# A minibinder for a group 2 glycosyl transferase

The target, a group 2 family glycosyl transferase from Gammaproteobacteria: MEKVSVIMPLYNSARFLAASIDSVLKQQYTNWELILIDDCSVDDCVVIAQAYCDRDSRIKLVRLAENSGAAVARNRGIEIAEGRFIAFLDSDDLWLPEKLNTQIDFMLKNKVAFSYTAYKKIDEYGNDLFELGVPSSLSYRALLKACVIGCLTVIYDASQIGKVYMPLGTKREDYALWLKILRERNVVAYGINKVLASYRIYPHQSSSKKLNMAKENWKLLRNQEELCLIISLHYFTQYALRGVLRDKYPLIAKKIGFLASPENGITK

The starting binder, 74 residues long: MLKFDDDDTRELAKFYKEALDILYDFAMFLVESGEITEEEAEKEAKRMMKQLRKFLEALLEASDDDDDDDDDDE

In silico complex, binder last:
């Protein structure tokens, strides 16, 4: 049984941390380590995290010396990871019990270096809101057009592609990492169209960040991916159109086949 | 293969108008930030509108997402 290193950054995470850690403890797949990286929290999340470490030796807590952001925290976790497989879970998100077993079996059987899954969105009380399917594969070019990969769903195989770290200097660190892996390791990302994770959203957190994210996506294309102006404009246009369609017109998007339904979805 | 009713047509028109507004705002952002000139903005706006038209045409064809791969100009 191959070891999975689960990377979880912590920053003022006390509200949902226990539920997120519990979702890892409930995994059918048992050969994992959970690396909690505290980014100088001031709430009770470190006390909660330490209590879990005291009860399960697979759970480790590391504290950064200064507040450095989620990318630095995740990179610290990747650096100390001992598992063959690297996985990510934020401290307010959840995994279904079958996620690791399903995804690792898929990757081993098919010699897949980078995989992702479908996920659902839940509210801050845990109620299901919405779910989306995912494509079976994504090339580098396809990924440039839209980030359809949820960080909480990603597992990559470090034995095939080595440890790869999140680029610093961008606000889109996870997307930048996926692009870096596909470009530098010359691999395709493969998806499992099953809901295996839950992404928590908040009413006030979801307000009006899209313009800033669009500007950050432009910077990613130009600075991180070093694409020329014309090619960057092409991919940015695709990103904007696909984002608006997916986020504001999902019923039409599903009707025309732009958005897939997950294989284990409860709404079709 | 697609069966669009009047409500579907209204939603697509809303998408088209909103997409045009976003592309216009972005072109203005690029001029203001110095990434492109005003002359380049007009030219690139036409390219972006062409992409929007092709994107909408592909949506109406109910094809699989072949349009995403066909829009890759090198």
């Amino acid at each position: 049984m191959e070891k999975v290193s689960v990377i979880m950054p912590l920053y003022n995470s006390a509200r949902f941390l226990a539920a997120s850690i519990d979702s890892v403890l409930k995994q059918q797949y048992t050969n994992w380590e959970l690396i909690l990286i505290d980014d100088c929290s001031v709430d009770d999340c470190v006390v909660i995290a330490q209590a879990y470490c005291d009860r399960d030796s697979r759970i480790k807590l590391v504290r950064l010396a200064e507040n450095s952001g989620a990318a630095v925290a995740r990179n610290r976790g990747i650096e100390i990871a001992e598992g063959r497989f690297i996985a990510f879970l934020d401290s307010d998100d959840l995994w279904l019990p079958e996620k690791l077993n399903t995804q690792i079996d898929f990757m081993l059987k098919n010699k897949v270096a980078f995989s992702y899954t479908a996920y659902k969105k839940i509210d801050e009380y845990g109620n299901d809101l919405f779910e989306l399917g995912v494509p079976s594969s994504l090339s580098y070019r396809a990924l440039l057009k839209a980030c359809v990969i949820g960080c909480l769903t990603v597992i990559y195989d470090a034995s095939q592609i080595g440890k790869v770290y999140m680029p610093l200097g961008t606000k889109r660190e996870d997307y930048a990492l996926w692009l870096k892996i596909l470009r530098e390791r010359n691999v395709v990302a493969y998806g499992i169209n099953k809901v295996l994770a839950s992404y928590r959203i908040y009413p006030h957190q979801s307000s009006s960040k899209k313009l800033n994210m669009a500007k950050e996506n432009w910077k990613l294309l130009r600075n991180q991916e070093e694409l020329c102006l014309i090619i960057s404009l092409h991919y940015f246009t695709q990103y904007a159109l696909r984002g608006v369609l997916r986020d504001k017109y999902p019923l039409i998007a599903k009707k025309i086949g732009f958005l897939a339904s997950p294989e284990n979805g409860i709404t079709k | 293969m697609l069966k669009f009713d009047d409500d579907d047509t209204r939603e697509l028109a809303k998408f088209y108008k909103e997409a045009l507004d976003i592309l216009y705002d972005f072109a203005m952002f690029l001029v203001e930030s110095g990434e492109i000139t005003e002359e380049e903005a007009e030219k690139e706006a036409k390219r972006m509108m062409k992409q929007l038209r092709k994107f909408l045409e592909a949506l109406l064809e109910a094809s699989d997402d072949d349009d995403d791969d066909d829009d890759d100009d090198e």

The site is largely helical and runs from the target's Lys215 to Phe258, with Lys145 alongside. It mixes hydrophobic side chains, such as Trp218, Leu241 and Val244, with basic ones, such as Arg222, Lys248 and Lys255. The binder meets it with two helices and adjoining loops.

All structures and effects described here are computed by a structural model and remain unverified by experiment. Each step mutates the reference, meaning the best binder so far, and is compared with it.

Step 1. Aspartate 8 to arginine, glutamate 18 to phenylalanine and phenylalanine 55 to tyrosine make predicted binding much weaker. The variant has no reliable placement, so only the old contacts offer clues. Asp8 and Glu18 form salt bridges with the target's Lys255 and Lys248, which neither replacement can make. Tyr55 would also bring a hydroxyl toward the target's hydrophobic Leu241, Leu245 and Phe258.

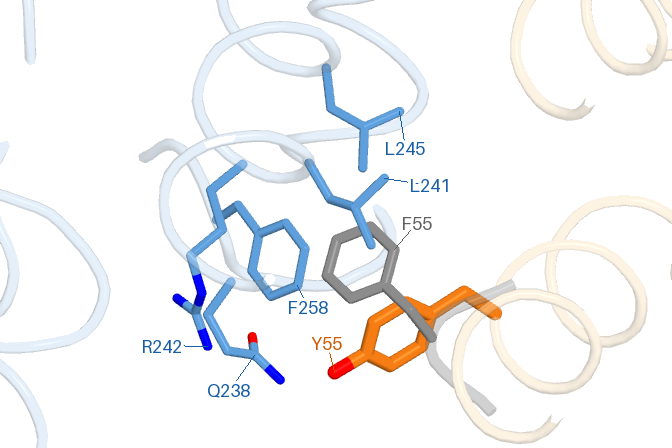
Phenylalanine 55 to tyrosine, with the old side chain gray, the new one orange and the target's Gln238, Leu241, Arg242, Leu245 and Phe258 blue. These views use one predicted model apiece and draw its polar contacts as dashes; a bond that most other predictions lack is treated as absent in the text.

Step 2. With alanine 19 to methionine, phenylalanine 29 to tyrosine and glutamate 74 to aspartate, the modelled interaction gets stronger. Ala19, in the first helix, only grazes the target's Leu241, whereas the longer Met19 lies against Ala240, Leu241 and Val244. Residue 29 still rests on the target's Lys215, and residue 74 stays free. Filling hydrophobic space is the likeliest explanation, though it is not isolated. This variant becomes the reference.

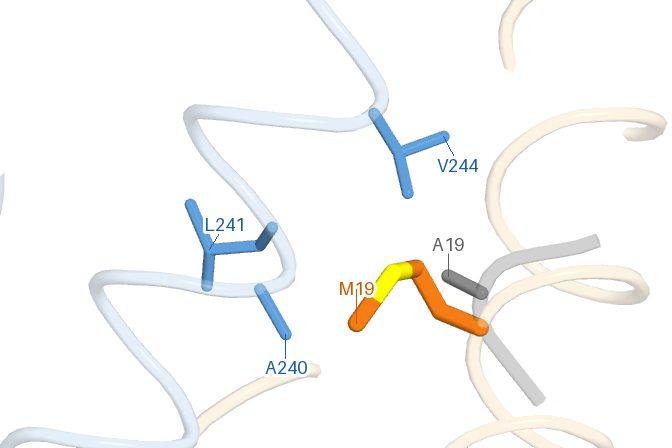
Alanine 19 to methionine beside the target's Ala240, Leu241 and Val244.

Step 3. Leucine 59 to glutamate, aspartate 66 to threonine and aspartate 69 to glutamate give weaker predicted binding. Residue 59, in the second helix, touches the target's Ile256 before and after, while the two tail positions make no lasting contact. The cost probably comes from setting a carboxylate, which prefers water, against a hydrocarbon side chain.

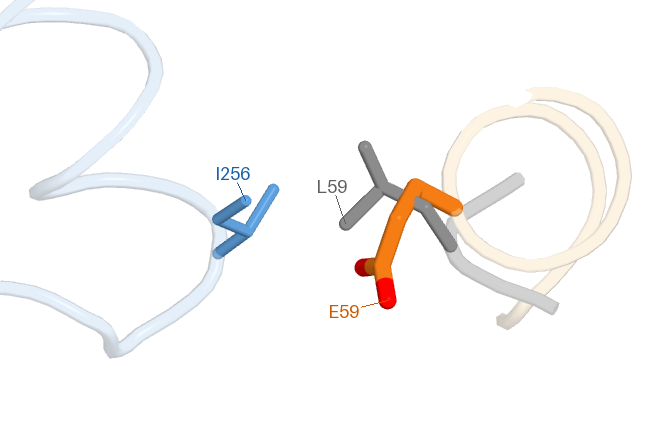
Leucine 59 to glutamate next to the target's Ile256.

Step 4. The mutations are glutamate 18 to phenylalanine, methionine 48 to tyrosine and aspartate 68 to tryptophan, and the modelled interaction gets far weaker. No dependable complex emerges. Phe18 again forfeits the salt bridge to the target's Lys248 and the hydrogen bond to its Tyr249. A rigid ring may also fit poorly where flexible Met48 lies on the target's Leu233 and Thr237. Asp68 has no steady partner to lose.

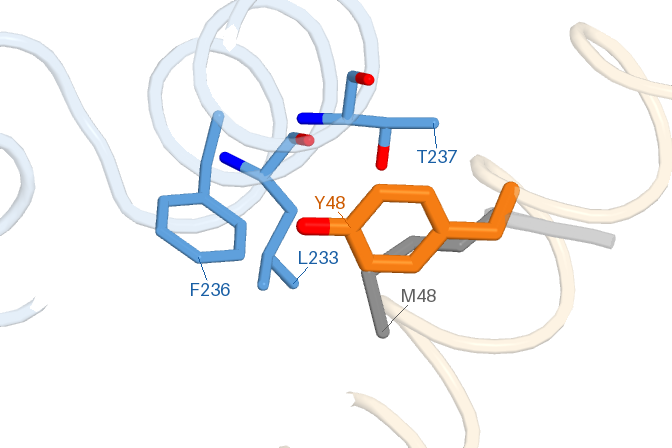
Methionine 48 to tyrosine, overlaid on the reference's pose, with the target's Leu233, Phe236 and Thr237.

Step 5. After phenylalanine 26 to tyrosine, aspartate 64 to tyrosine and aspartate 66 to leucine, predicted binding is much weaker. The binder's position becomes uncertain. Of the original residues, only Phe26 holds steadily to the target, against Trp218 and Phe236. An added hydroxyl may be hard to accommodate there, although removing two acidic groups could also matter.

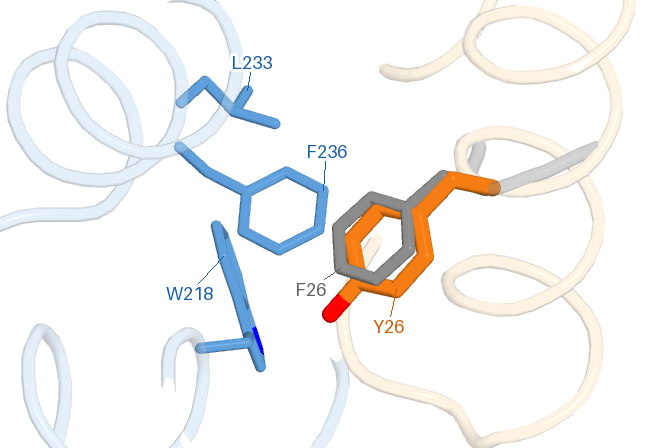
Phenylalanine 26 to tyrosine among the target's Trp218, Leu233 and Phe236.

Step 6. Leucine 23 to serine together with leucine 30 to valine leaves the modelled interaction far weaker. In the reference, these first-helix leucines cover the target's Thr237 and Trp218 respectively. The variant cannot be placed with confidence. Both replacements are shorter and less favorable in a helix, so lost packing and a less stable fold are each plausible.

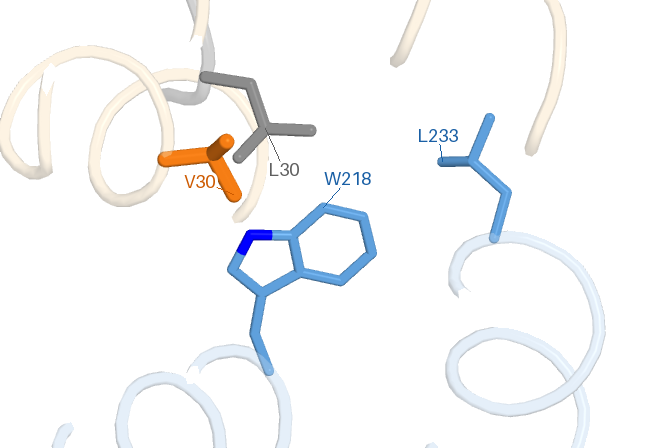
Leucine 30 to valine near the target's Trp218 and Leu233.

Step 7. Predicted binding is much weaker with phenylalanine 15 to leucine and phenylalanine 55 to tryptophan. Leu15 keeps the target's Leu241, Val244, Leu245 and Tyr249 as neighbors, but the backbone hydrogen bond to Tyr249 goes. The bulkier Trp55 trades the target's Leu245 for Ile256, and the binder's Gln51 loses its hold on the target's Thr237 and Gln238. Hydrophobic character alone seems insufficient here, and shape probably matters too.

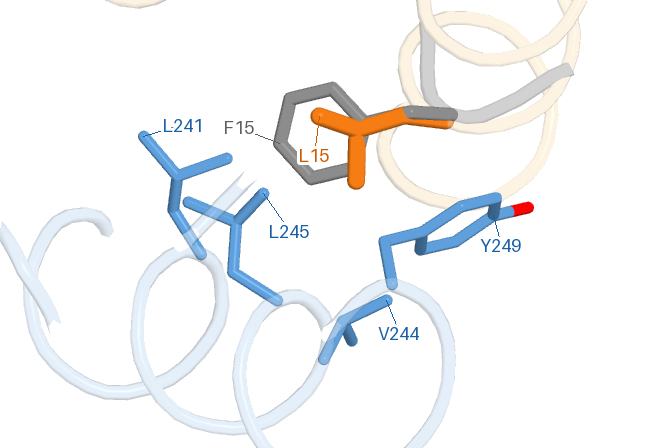
Phenylalanine 15 to leucine with the target's Leu241, Val244, Leu245 and Tyr249.

Step 8. Lysine 14 to isoleucine, glutamate 35 to valine and glutamine 51 to glutamate make the modelled interaction much weaker. With no trustworthy new arrangement, the cause is unclear. In the reference, Lys14 leans on the target's Tyr249, and Gln51 hydrogen-bonds to its His234 and Gln238. Glu35, in the loop between the helices, makes a salt bridge to the target's Arg222 and a hydrogen bond to its Trp218, both impossible for a valine side chain.

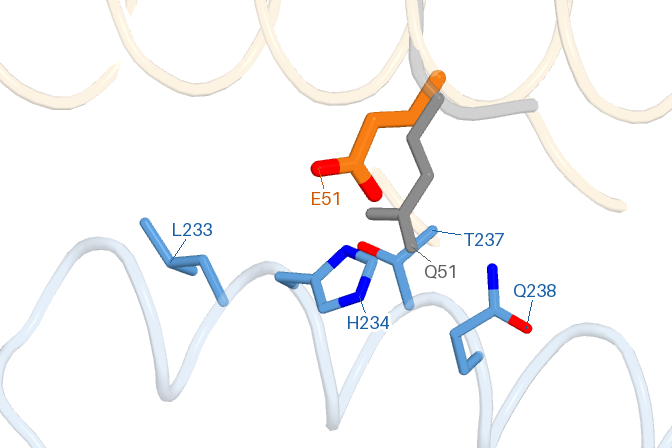
Glutamine 51 to glutamate with the target's Leu233, His234, Thr237 and Gln238.

Step 9. When lysine 3 to leucine accompanies glutamine 51 to glutamate, predicted binding is stronger. Leu3 makes a backbone hydrogen bond to the target's Lys255, where Lys3 had no steady contact. Glu51 keeps the hydrogen bonds to the target's His234 and Gln238, except the one to the His234 backbone. Both mutations make the binder more negative, which may suit this lysine-rich site. This variant becomes the reference, and it suggests that the loss in step 8 came from position 14 or 35.

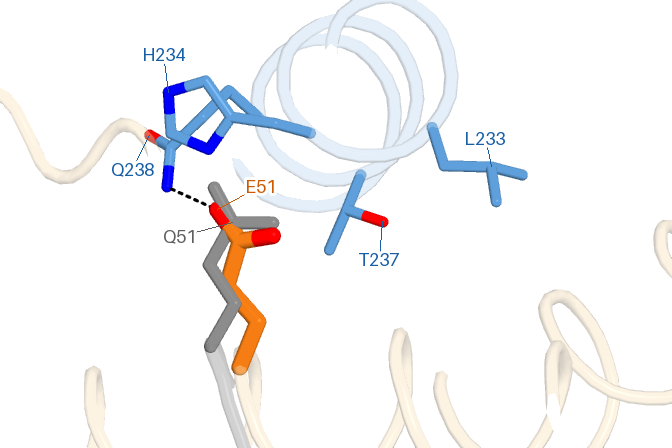
Glutamine 51 to glutamate beside the target's Leu233, His234, Thr237 and Gln238.

Step 10. Isoleucine 36 to valine and serine 63 to alanine leave the modelled interaction about the same. The shorter loop residue now only brushes the target's Leu229, and residue 63 stays clear of the target. Close packing on Leu229 appears to contribute little, and the reference is kept.

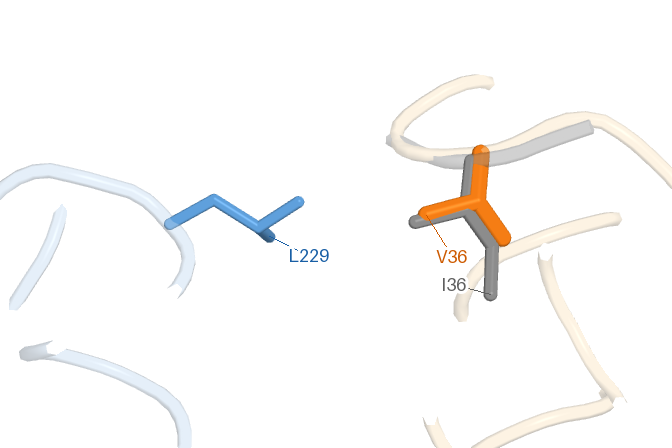
Isoleucine 36 to valine next to the target's Leu229.

Step 11. Phenylalanine 15 to aspartate, glutamate 51 to aspartate and aspartate 71 to serine yield far weaker predicted binding. The model finds no convincing complex. Asp15 would put a charge where a ring meets the target's Leu241, Val244 and Leu245, and Asp51 may be too short to reach its His234 and Gln238. Asp71 lies in the tail without a steady contact.

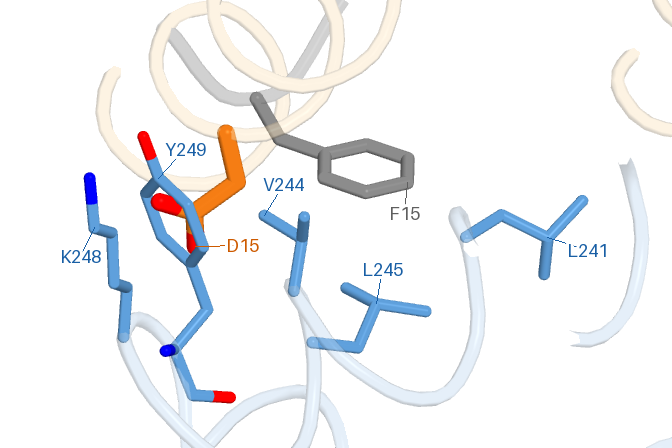
Phenylalanine 15 to aspartate, overlaid on the reference's pose, with the target's Leu241, Val244, Leu245, Lys248 and Tyr249.

Step 12. The modelled interaction gets much weaker on changing phenylalanine 26 to valine and aspartate 72 to serine. The binding geometry is left unresolved. Asp72 only skims the target's Lys145 and His234, so suspicion falls on position 26, where valine probably cannot span the space between the target's Trp218 and Phe236.

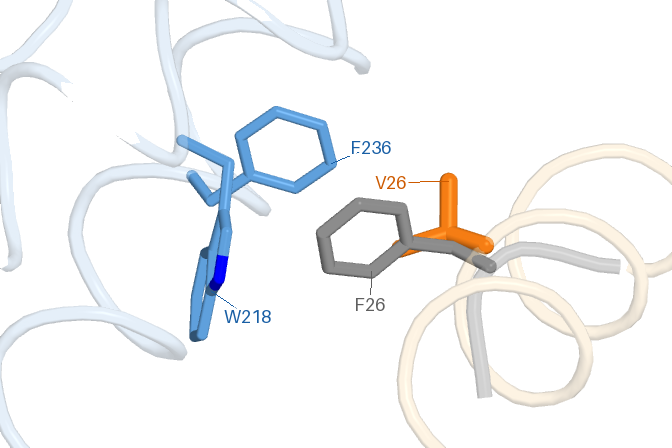
Phenylalanine 26 to valine with the target's Trp218 and Phe236.

Step 13. With aspartate 8 to phenylalanine, leucine 23 to phenylalanine and phenylalanine 26 to leucine, predicted binding is far weaker. The model cannot settle the binder on the site. Phe8 gives up the salt bridge to the target's Lys255, Phe23 adds bulk near its Thr237, and Leu26 offers no ring to its Trp218 and Phe236. Any of these could be responsible.

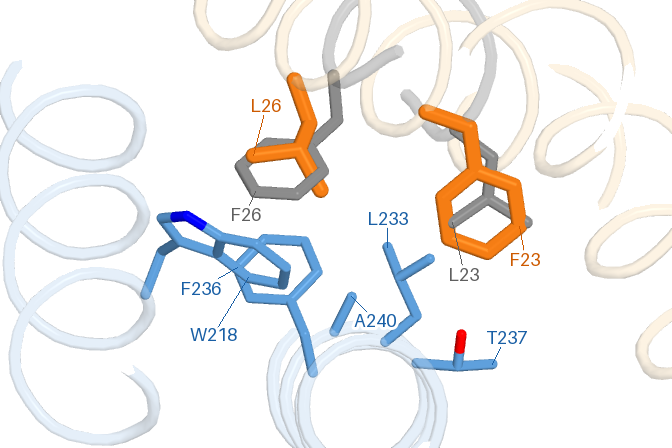
Phenylalanine 26 to leucine and leucine 23 to phenylalanine, with the target's Trp218, Leu233, Phe236, Thr237 and Ala240.

Step 14. Phenylalanine 15 to valine plus glutamate 35 to glutamine makes the modelled interaction much weaker. No reliable structure is available to interpret. Valine would cover less of the target's patch around Leu241 and Tyr249, while glutamine keeps the length of glutamate but lacks the charge that pairs with the target's Arg222.

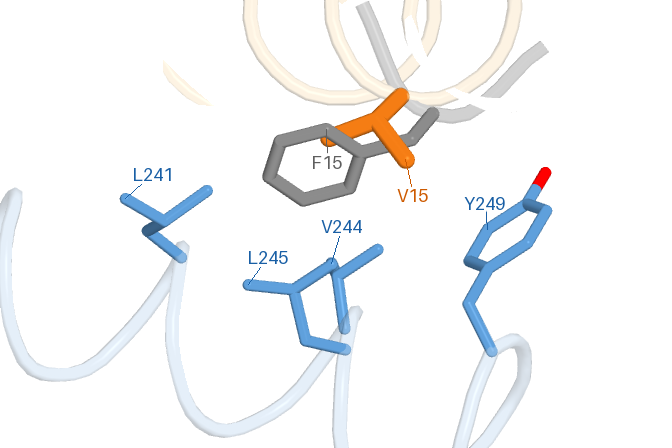
Phenylalanine 15 to valine with the target's Leu241, Val244, Leu245 and Tyr249.

Step 15. Glutamate 35 to valine and leucine 56 to valine result in much weaker predicted binding. Val35 loses the salt bridge to the target's Arg222 and makes only glancing contact with its Trp218 and Leu229. Farther away, the binder's Phe15 loses its backbone hydrogen bond to the target's Tyr249. The missing charge pair fits steps 8 and 14, although residue 56, which has no steady target contact, could affect the binder's fold.

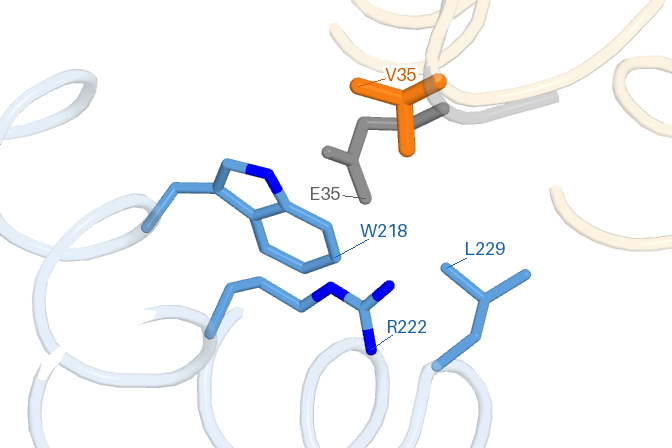
Glutamate 35 to valine near the target's Trp218, Arg222 and Leu229.

The best design is the reference from step 9. It carries lysine 3 to leucine, alanine 19 to methionine, phenylalanine 29 to tyrosine, glutamine 51 to glutamate and glutamate 74 to aspartate. Its interface is modelled with confidence, and its predicted binding is much stronger than that of the starting binder.

Its sequence: MLLFDDDDTRELAKFYKEMLDILYDFAMYLVESGEITEEEAEKEAKRMMKELRKFLEALLEASDDDDDDDDDDD

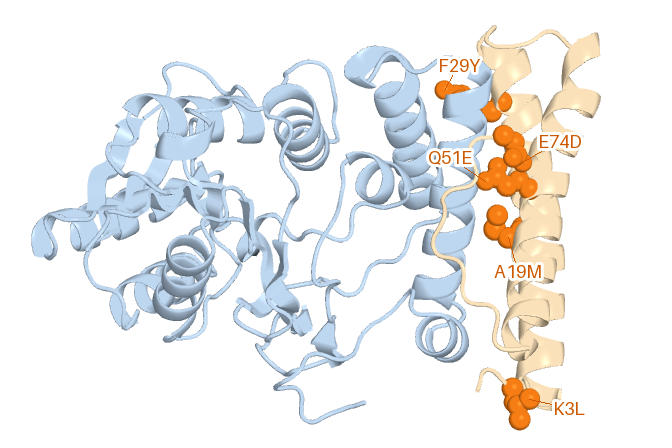
The final complex, with the target pale blue, the binder pale orange and the side chains that differ from the start as orange spheres.

Because mutations always come in groups, the preferences of single positions are inferences. The predictions favor a closely fitted hydrophobic center: binder Phe15, Met19 and Phe55 around the target's Leu241, Phe26 against its Trp218 and Phe236, and leucines at 30 and 59 on its Trp218 and Ile256. Around this center they favor acidic binder residues at 8, 18 and 35, paired with the target's Lys255, Lys248 and Arg222, and a long polar side chain at 51 for its His234 and Gln238. Binder position 36 appears more tolerant. The changes to avoid, on these predictions, are removing those salt bridges, resizing the phenylalanines at 15, 26 and 55, and placing charges or hydroxyls against the hydrophobic patches.